# A nanobody against a phage gp6-like head-tail connector protein

The target was a phage gp6-like head-tail connector protein.

Target sequence: MSVIDLATAKALLDVTHGFDDVKLQVLLDGAEAEAASYMNRPDLRGPWHAEGDSNSPPSSESAVPADVVLGVMLLMQAVYQAPPDDVPKLRAAAEVKLSPRRLGMGV

Starting nanobody, numbered sequentially along the chain: EVQLVESGGGLVQPGRSLTLSCAASGFTVSFYLMGWYRQAPGKQRELVAAIYGGHTYYADSVKGRFTISRDNAKNSIYLQMNSLRPEDTALYYCAASYGYRNSKYWGQGTQVTVSS

Modelled complex:
């Protein structure tokens, strides 16, 4: 199950209808998994450092960082809404947002 | 140019297995919701299995018997079909979904016939 709820994802994609909810949930779960894999993490549950401070102790109680949420949402935009020509650019932008959270040794 | 080419269909006896392959060109399969669909004569085309980001969906009629997988290095998806039944007889299509409103690229299909 996704850490980002579907209602939040829909709001960020400006989706106001329910016709695609099953499809969107599958895509959200997949986008979270791709983001986690890119960051060498098993999922998005943390622990997370405070945003912008890799020297602070990470915490499982921290919310998913805003840059991680944005990275996931760029992946979702790419797969759900983008014309095919725009997909590589959106995926590259997602990697830029996720890159600061990458673990060198995995989880 | 986008292309999807299915292979691996054939005539098999009930209880046997087949593996379908779908080779894609002109796009990267991992960027899209990829799926297998099937259409039996006189019936509507139905989604059988789908994959994105390592997450999979299966129609109830095939759960536990069919497995979708993706090989990014070969830019391909597969459908492993075990314990085949006569009701699995259909033309099987590979599809990539893009954009909203269910737009798809389709392959030409590969026939699977399960008969004694």
């Amino acid at each position: 199950m996704s850490v980002i709820d579907l209602a939040t994802a829909k709001a960020l994609l400006d989706v106001t209808h329910g016709f695609d909810d099953v499809k969107l949930q599958v895509l959200l779960d997949g986008a979270e998994a791709e983001a986690a894999s890119y960051m060498n993490r098993p999922d998005l549950r943390g622990p997370w450092h405070a945003e912008g401070d890799s020297n602070s102790p990470p915490s499982s109680e921290s919310a998913v960082p805003a840059d991680v949420v944005l990275g996931v949402m760029l992946l979702m935009q790419a797969v759900y809404q983008a014309p095919p020509d725009d997909v590589p650019k959106l995926r590259a932008a997602a990697e830029v947002k996720l890159s600061p959270r990458r673990l060198g040794m995995g989880v | 140019e986008v292309q999807l080419v299915e292979s691996g269909g054939g005539l098999v006896q009930p209880g046997r297995s087949l593996t379908l392959s779908c080779a894609a060109s002109g796009f990267t399969v991992s960027f899209y919701l990829m799926g297998w669909y099937r259409q039996a004569p006189g019936k509507q085309r139905e989604l059988v299995a789908a994959i994105y980001g390592g997450h999979t969906y299966y129609a109830d009629s095939v759960k536990g018997r069919f497995t979708i997988s993706r090989d990014n290095a070969k830019n391909s998806i597969y459908l492993q079909m075990n314990s085949l039944r006569p009701e699995d007889t259909a033309l099987y299509y590979c599809a990539a979904s893009y954009g909203y409103r269910n737009s798809k690229y389709w392959g030409q299909g590969t026939q699977v016939t399960v008969s004694s």

All structures and mutational effects described here were computed predictions rather than measurements.

## CDR1 and the target's V87 patch

The first variant combined F31K in the binder's CDR1 with Y100L in CDR3. In the starting design, the initial reference, F31 lay against target V87 and R91, and Y100 shared a backbone hydrogen bond with target Y80. Predicted binding was reduced. The complex could not be modelled reliably, but lysine may have been a poor substitute for an aromatic ring beside the positively charged R91.

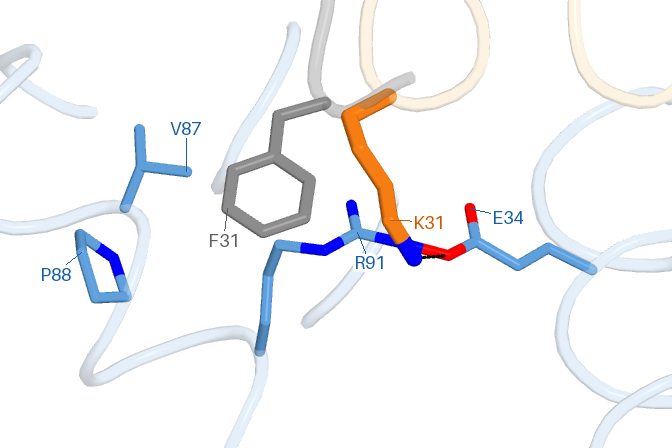
F31K near target V87 and R91, with the old side chain in gray, the new one in orange and target residues in blue. Here and below, any dashes link polar atoms that lie close in one sampled model; only those that persist from model to model count as bonds in the text.

F31T changed the same ring, this time alongside H55G, which removed a CDR2 side chain resting on target D29 and G30. The variant came out behind in the prediction. Its placement was uncertain, though threonine was plausibly too short to cover target V87 and R91.

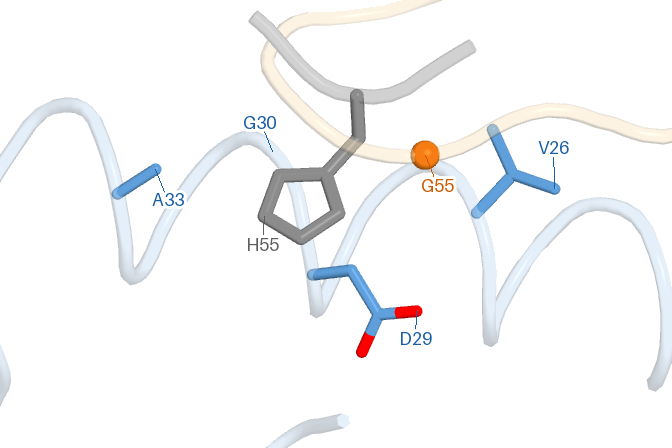
H55G beside target V26, D29, G30 and A33.

## CDR2 and the helix around target G30

H55G was next paired with Y52F. Binder Y52 had contacted target L27, G30, A31, E34 and V79, next to the histidine's site on D29 and G30. Predicted binding improved, and this variant became the reference. F52 kept all the tyrosine's partners except E34, while G55 only grazed the helix. Binder Y57 gained contact with target V22, and binder Y105 lost its packing against target P84. Removing the histidine may have let CDR2 settle differently, although neither mutation could be credited alone.

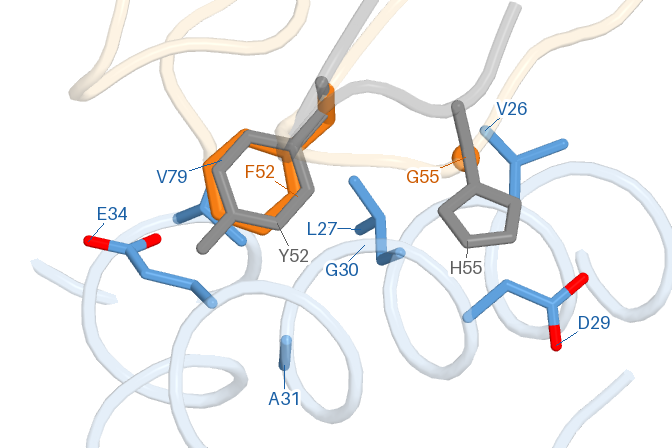
Y52F and H55G among target V26, L27, D29, G30, A31, E34 and V79.

F52Y returned the hydroxyl to the ring lying on target L27, G30, A31 and V79, and G53A added a methyl group where glycine had brushed target G30. The pair fell behind the new reference in the prediction. No dependable structure emerged, but position 53 may have had little room for a side chain.

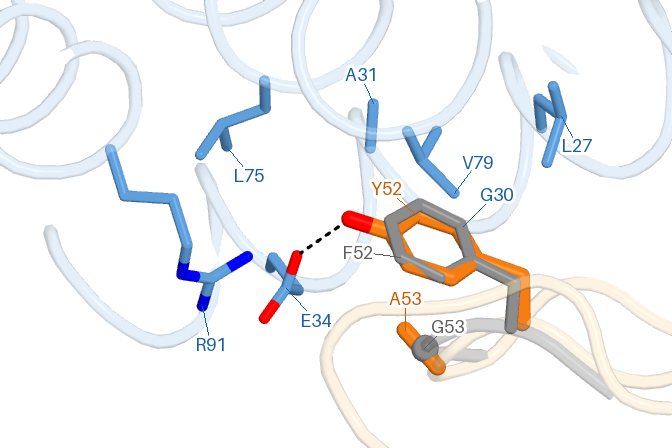
F52Y and G53A with target residues including L27, G30, E34 and V79.

G54M and T56A altered two lightly engaged binder residues: G54 skimmed target G30 and A33, and T56 skimmed target V26. Predicted binding was greatly reduced, and the binding geometry was unresolved. Methionine might have crowded the helix or strained a turn that relied on glycine's flexibility.

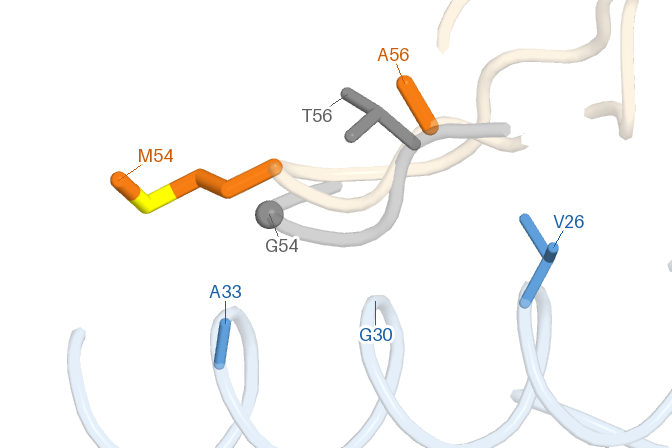
G54M and T56A near target V26, G30 and A33.

## CDR2 and CDR3, from target K23 to A82

T56S trimmed the threonine near target V26, while N102Y replaced a CDR3 asparagine that was hydrogen-bonded to target K23. This variant came out far behind in the prediction, without a trustworthy model of the complex. Loss of the compact amide that accepted the lysine's hydrogen bond was one possible cause. Both variants lacking T56 fared badly, however, so the threonine may also have mattered.

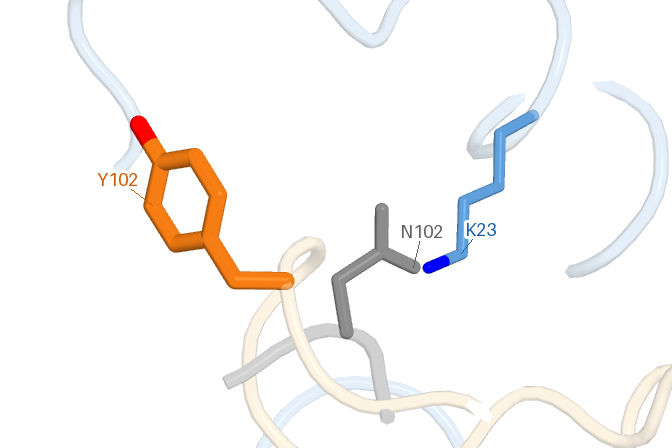
N102Y beside target K23.

In G53D with Y100M, both original residues made only glancing contacts, G53 with target G30 and Y100 with target Y80 and Q81. The result was a large reduction in predicted binding. The interface could not be defined, but aspartate would have brought bulk and negative charge toward a helix already carrying D29 and E34. Like the G53A variant, this suggested a preference for glycine.

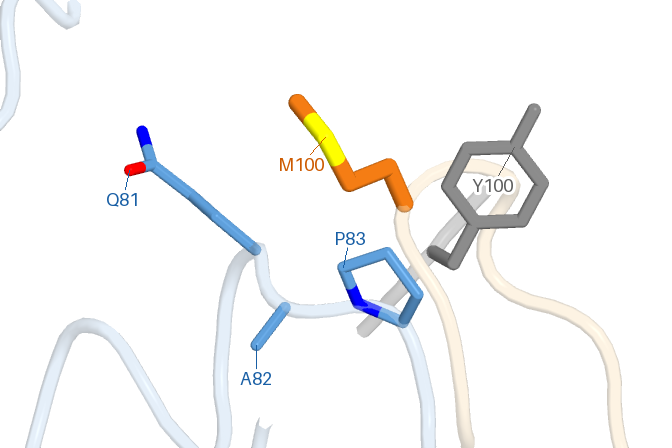
Y100M, with the variant laid onto the earlier design's pose, near target Q81, A82 and P83.

F52Y then appeared with Y100A. Binder F52 sat on target L27, G30, A31 and V79, whereas Y100 only just reached target Y80 and Q81. The variant came out ahead in the prediction, and both mutations joined H55G in the reference. Y52 retained the ring's contacts and formed a hydrogen bond to target E34. Two backbone-to-backbone hydrogen bonds also appeared, linking binder A100 to target Q81 and binder G99 to target A82. A small side chain probably let the main chains approach each other, though the gain could not be divided between the two mutations.

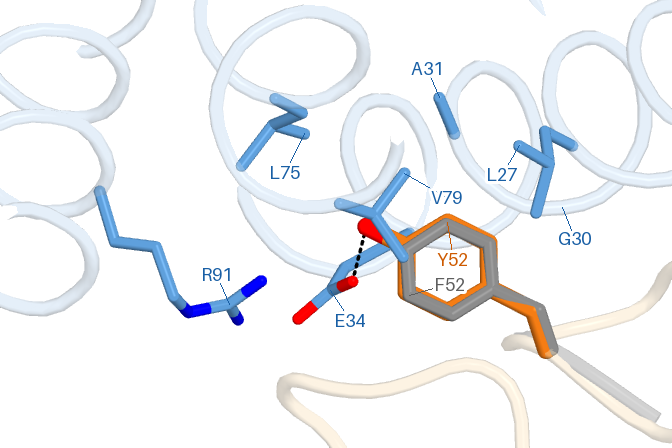
F52Y among target residues including L27, G30, A31, E34 and V79.

## The binder's aromatic contacts

F31Y added a hydroxyl to the ring on target V87 and R91, and Y98D replaced the CDR3 ring that leaned on target P84. Predicted binding was sharply reduced against the updated reference, with no reliable bound arrangement. Aromatic rings stack well against proline, and a short, charged aspartate was unlikely to reproduce that contact.

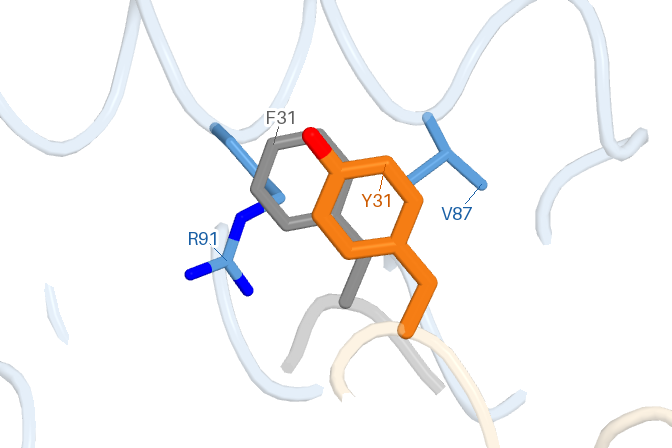
F31Y beside target V87 and R91.

Y32R and Y57N exchanged two binder tyrosines, which had covered target V87 and V22, respectively. The prediction put this variant far behind and left its docking uncertain. Valine side chains offer only hydrocarbon surface, which presumably suited the rings better than a charged arginine or a small, polar asparagine.

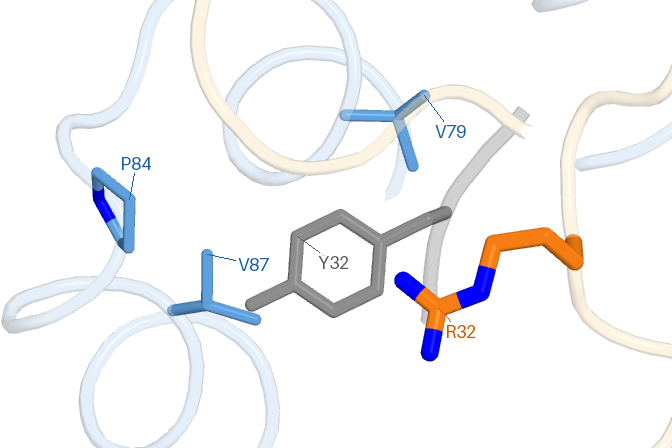
Y32R near target V79, P84 and V87.

Y52W enlarged the ring that lay across target L27, G30, A31 and V79 and bonded to E34. Its partner, G99F, replaced the glycine whose backbone paired with target A82. Predicted binding was much reduced. Without a credible model the cause remained open, but tryptophan lacked the hydroxyl for E34, and phenylalanine may have obstructed the close approach of CDR3.

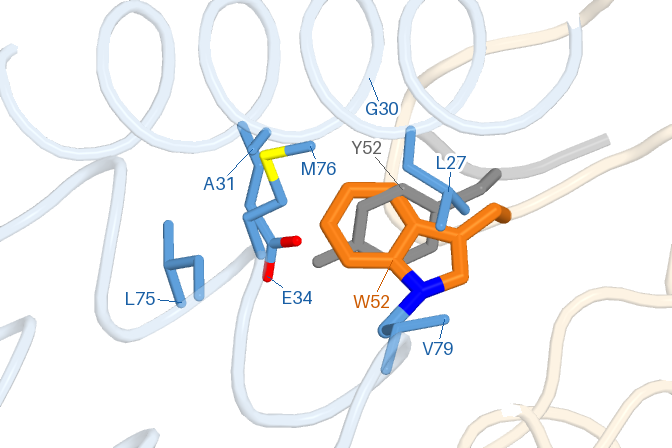
Y52W with target residues including L27, E34, L75, M76 and V79.

F31T and Y98D together removed the ring on target V87 and R91 and the ring on target P84. This combination finished far behind in the prediction, with no well-defined complex. Each mutation had already appeared in a losing pair, consistent with a need for broad aromatic cover along this target helix.

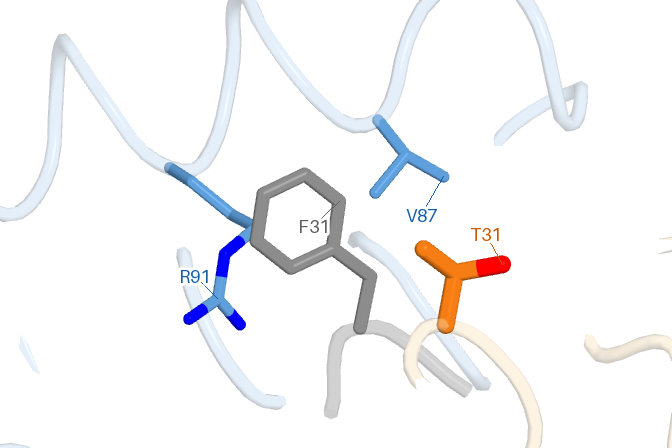
F31T next to target V87 and R91.

## Target P84 to R91 and the surrounding contacts

F31Y was also combined with G54A, changing the ring on target V87 and R91 and the glycine that lightly met target G30 and A33. Predicted binding was reduced. Both new residues kept those contacts, yet the backbone hydrogen bonds from binder G99 and A100 to target A82 and Q81 disappeared. The local contacts did not explain the result, though a small shift of the whole binder might have disengaged CDR3.

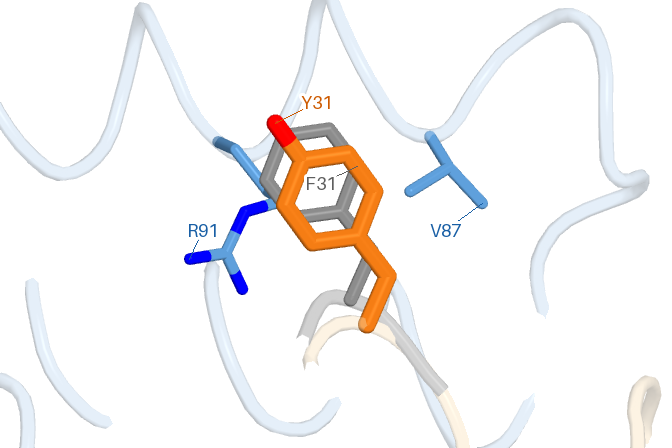
F31Y shown with target V87 and R91.

Another variant joined F31Y, again at the contact with target V87 and R91, to S97D, at a CDR3 serine with no consistent target partner. It came out far behind in the prediction. D97 lay against target K23 and formed a salt bridge with it, but Y31 left its patch and merely grazed target V79. Binder Y32 lost target V87, and both CDR3 backbone bonds vanished. The new charge pair apparently could not make up for the contacts lost around it.

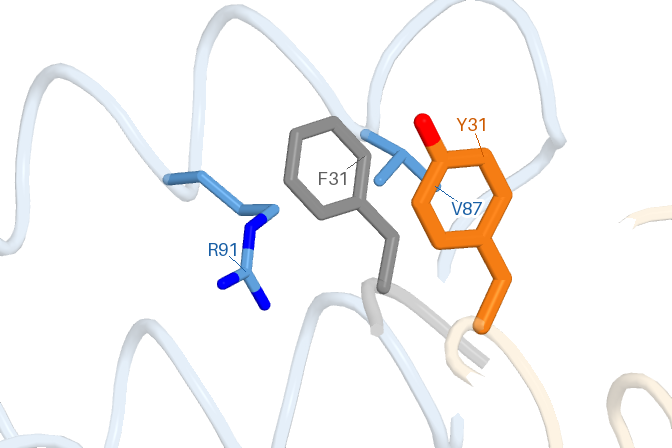
F31Y, with target V87 and R91 drawn.

Y32L replaced a ring resting on target V87, while A100L enlarged the residue whose backbone bonded to target Q81. Predicted binding was strongly reduced, and the binder could not be placed with confidence. Leucine may have been too bulky at position 100 for close backbone pairing, or the wrong shape to replace the flat ring at position 32.

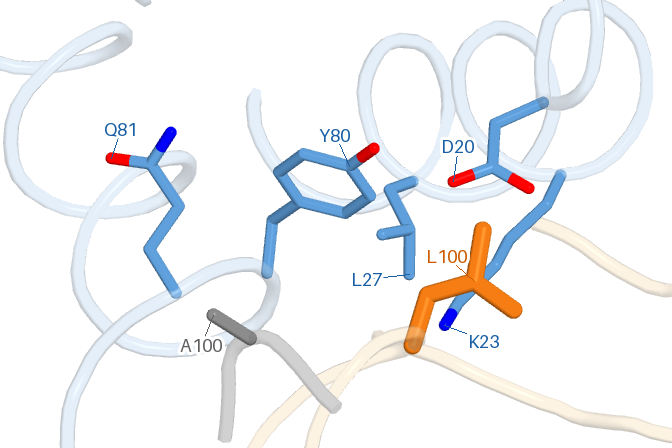
A100L, with the variant laid onto the earlier design's pose, near target D20, K23, L27, Y80 and Q81.

Y32A and Y105V shortened two binder tyrosines, the first seated on target V87 and the second in marginal contact with target P84. The prediction left this variant far behind, with no settled orientation. Every variant lacking Y32 had fared badly, which suggested that its ring mattered, although each carried a second mutation.

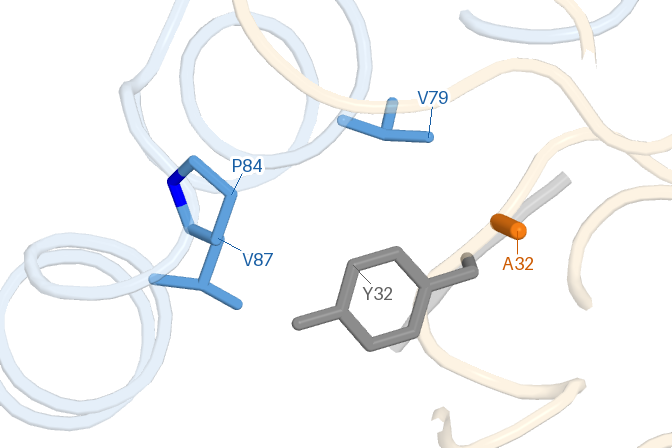
Y32A beside target V79, P84 and V87.

F31W enlarged the ring on target V87 and R91, and G55A added a methyl group where glycine had skimmed target V26, D29 and G30. Predicted binding improved, and both mutations were kept. W31 retained V87 and R91 and also reached target P88, while A55 sat against V26 and D29. Each seemed to fill available space, and either or both could have produced the gain.

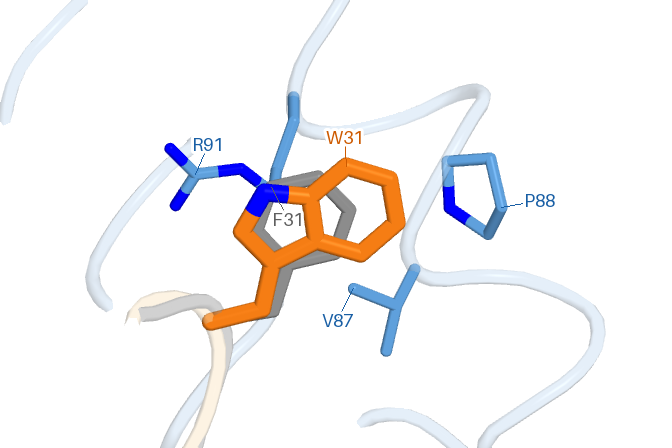
F31W beside target V87, P88 and R91.

## The interface as a whole

That last variant was the best overall, differing from the start by F31W, H55A and Y100A. Its predicted binding was greatly improved over the start, and its interface was modelled with moderate confidence.

Final nanobody: EVQLVESGGGLVQPGRSLTLSCAASGFTVSWYLMGWYRQAPGKQRELVAAIYGGATYYADSVKGRFTISRDNAKNSIYLQMNSLRPEDTALYYCAASYGARNSKYWGQGTQVTVSS

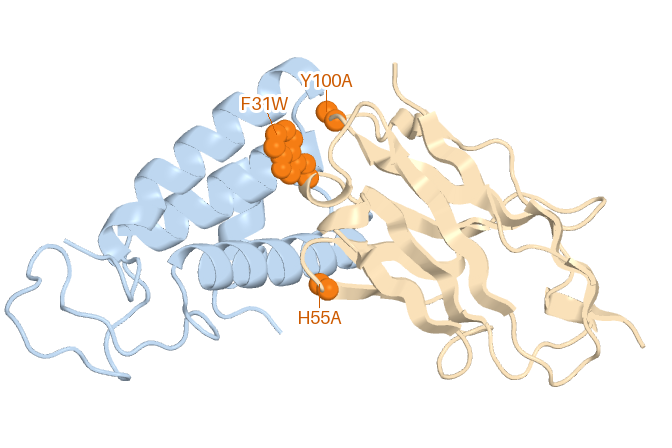
The whole final complex, with the target in pale blue, the binder in pale orange and the side chains that differ from the start as orange spheres.

The predictions favored aromatic side chains over the target's nonpolar surfaces: binder W31 on target V87, P88 and R91, binder Y32 on V87, binder Y98 on P84 and binder Y57 on V22. Binder Y52 covered target L27, G30, A31 and V79 while hydrogen-bonding to E34, although phenylalanine was also tolerated there. Target K23 was met by a hydrogen bond from binder N102 and by binder L33, which also contacted target L27 and was never varied.

Where the chains came close, the predictions favored small binder residues: glycine at 53 and 54, alanine at 55, and G99 and A100 for backbone pairing with target A82 and Q81. They disfavored variants that put bulk or charge into these places, replaced T56, removed the rings at 31, 32, 57 or 98, or carried tyrosine at 31 or tryptophan at 52. Because every variant carried two mutations, these preferences were inferred from pairs. Overall, the predictions favored broad aromatic contacts with compact loop residues between them, and did not reward a new salt bridge that came at the cost of that fit.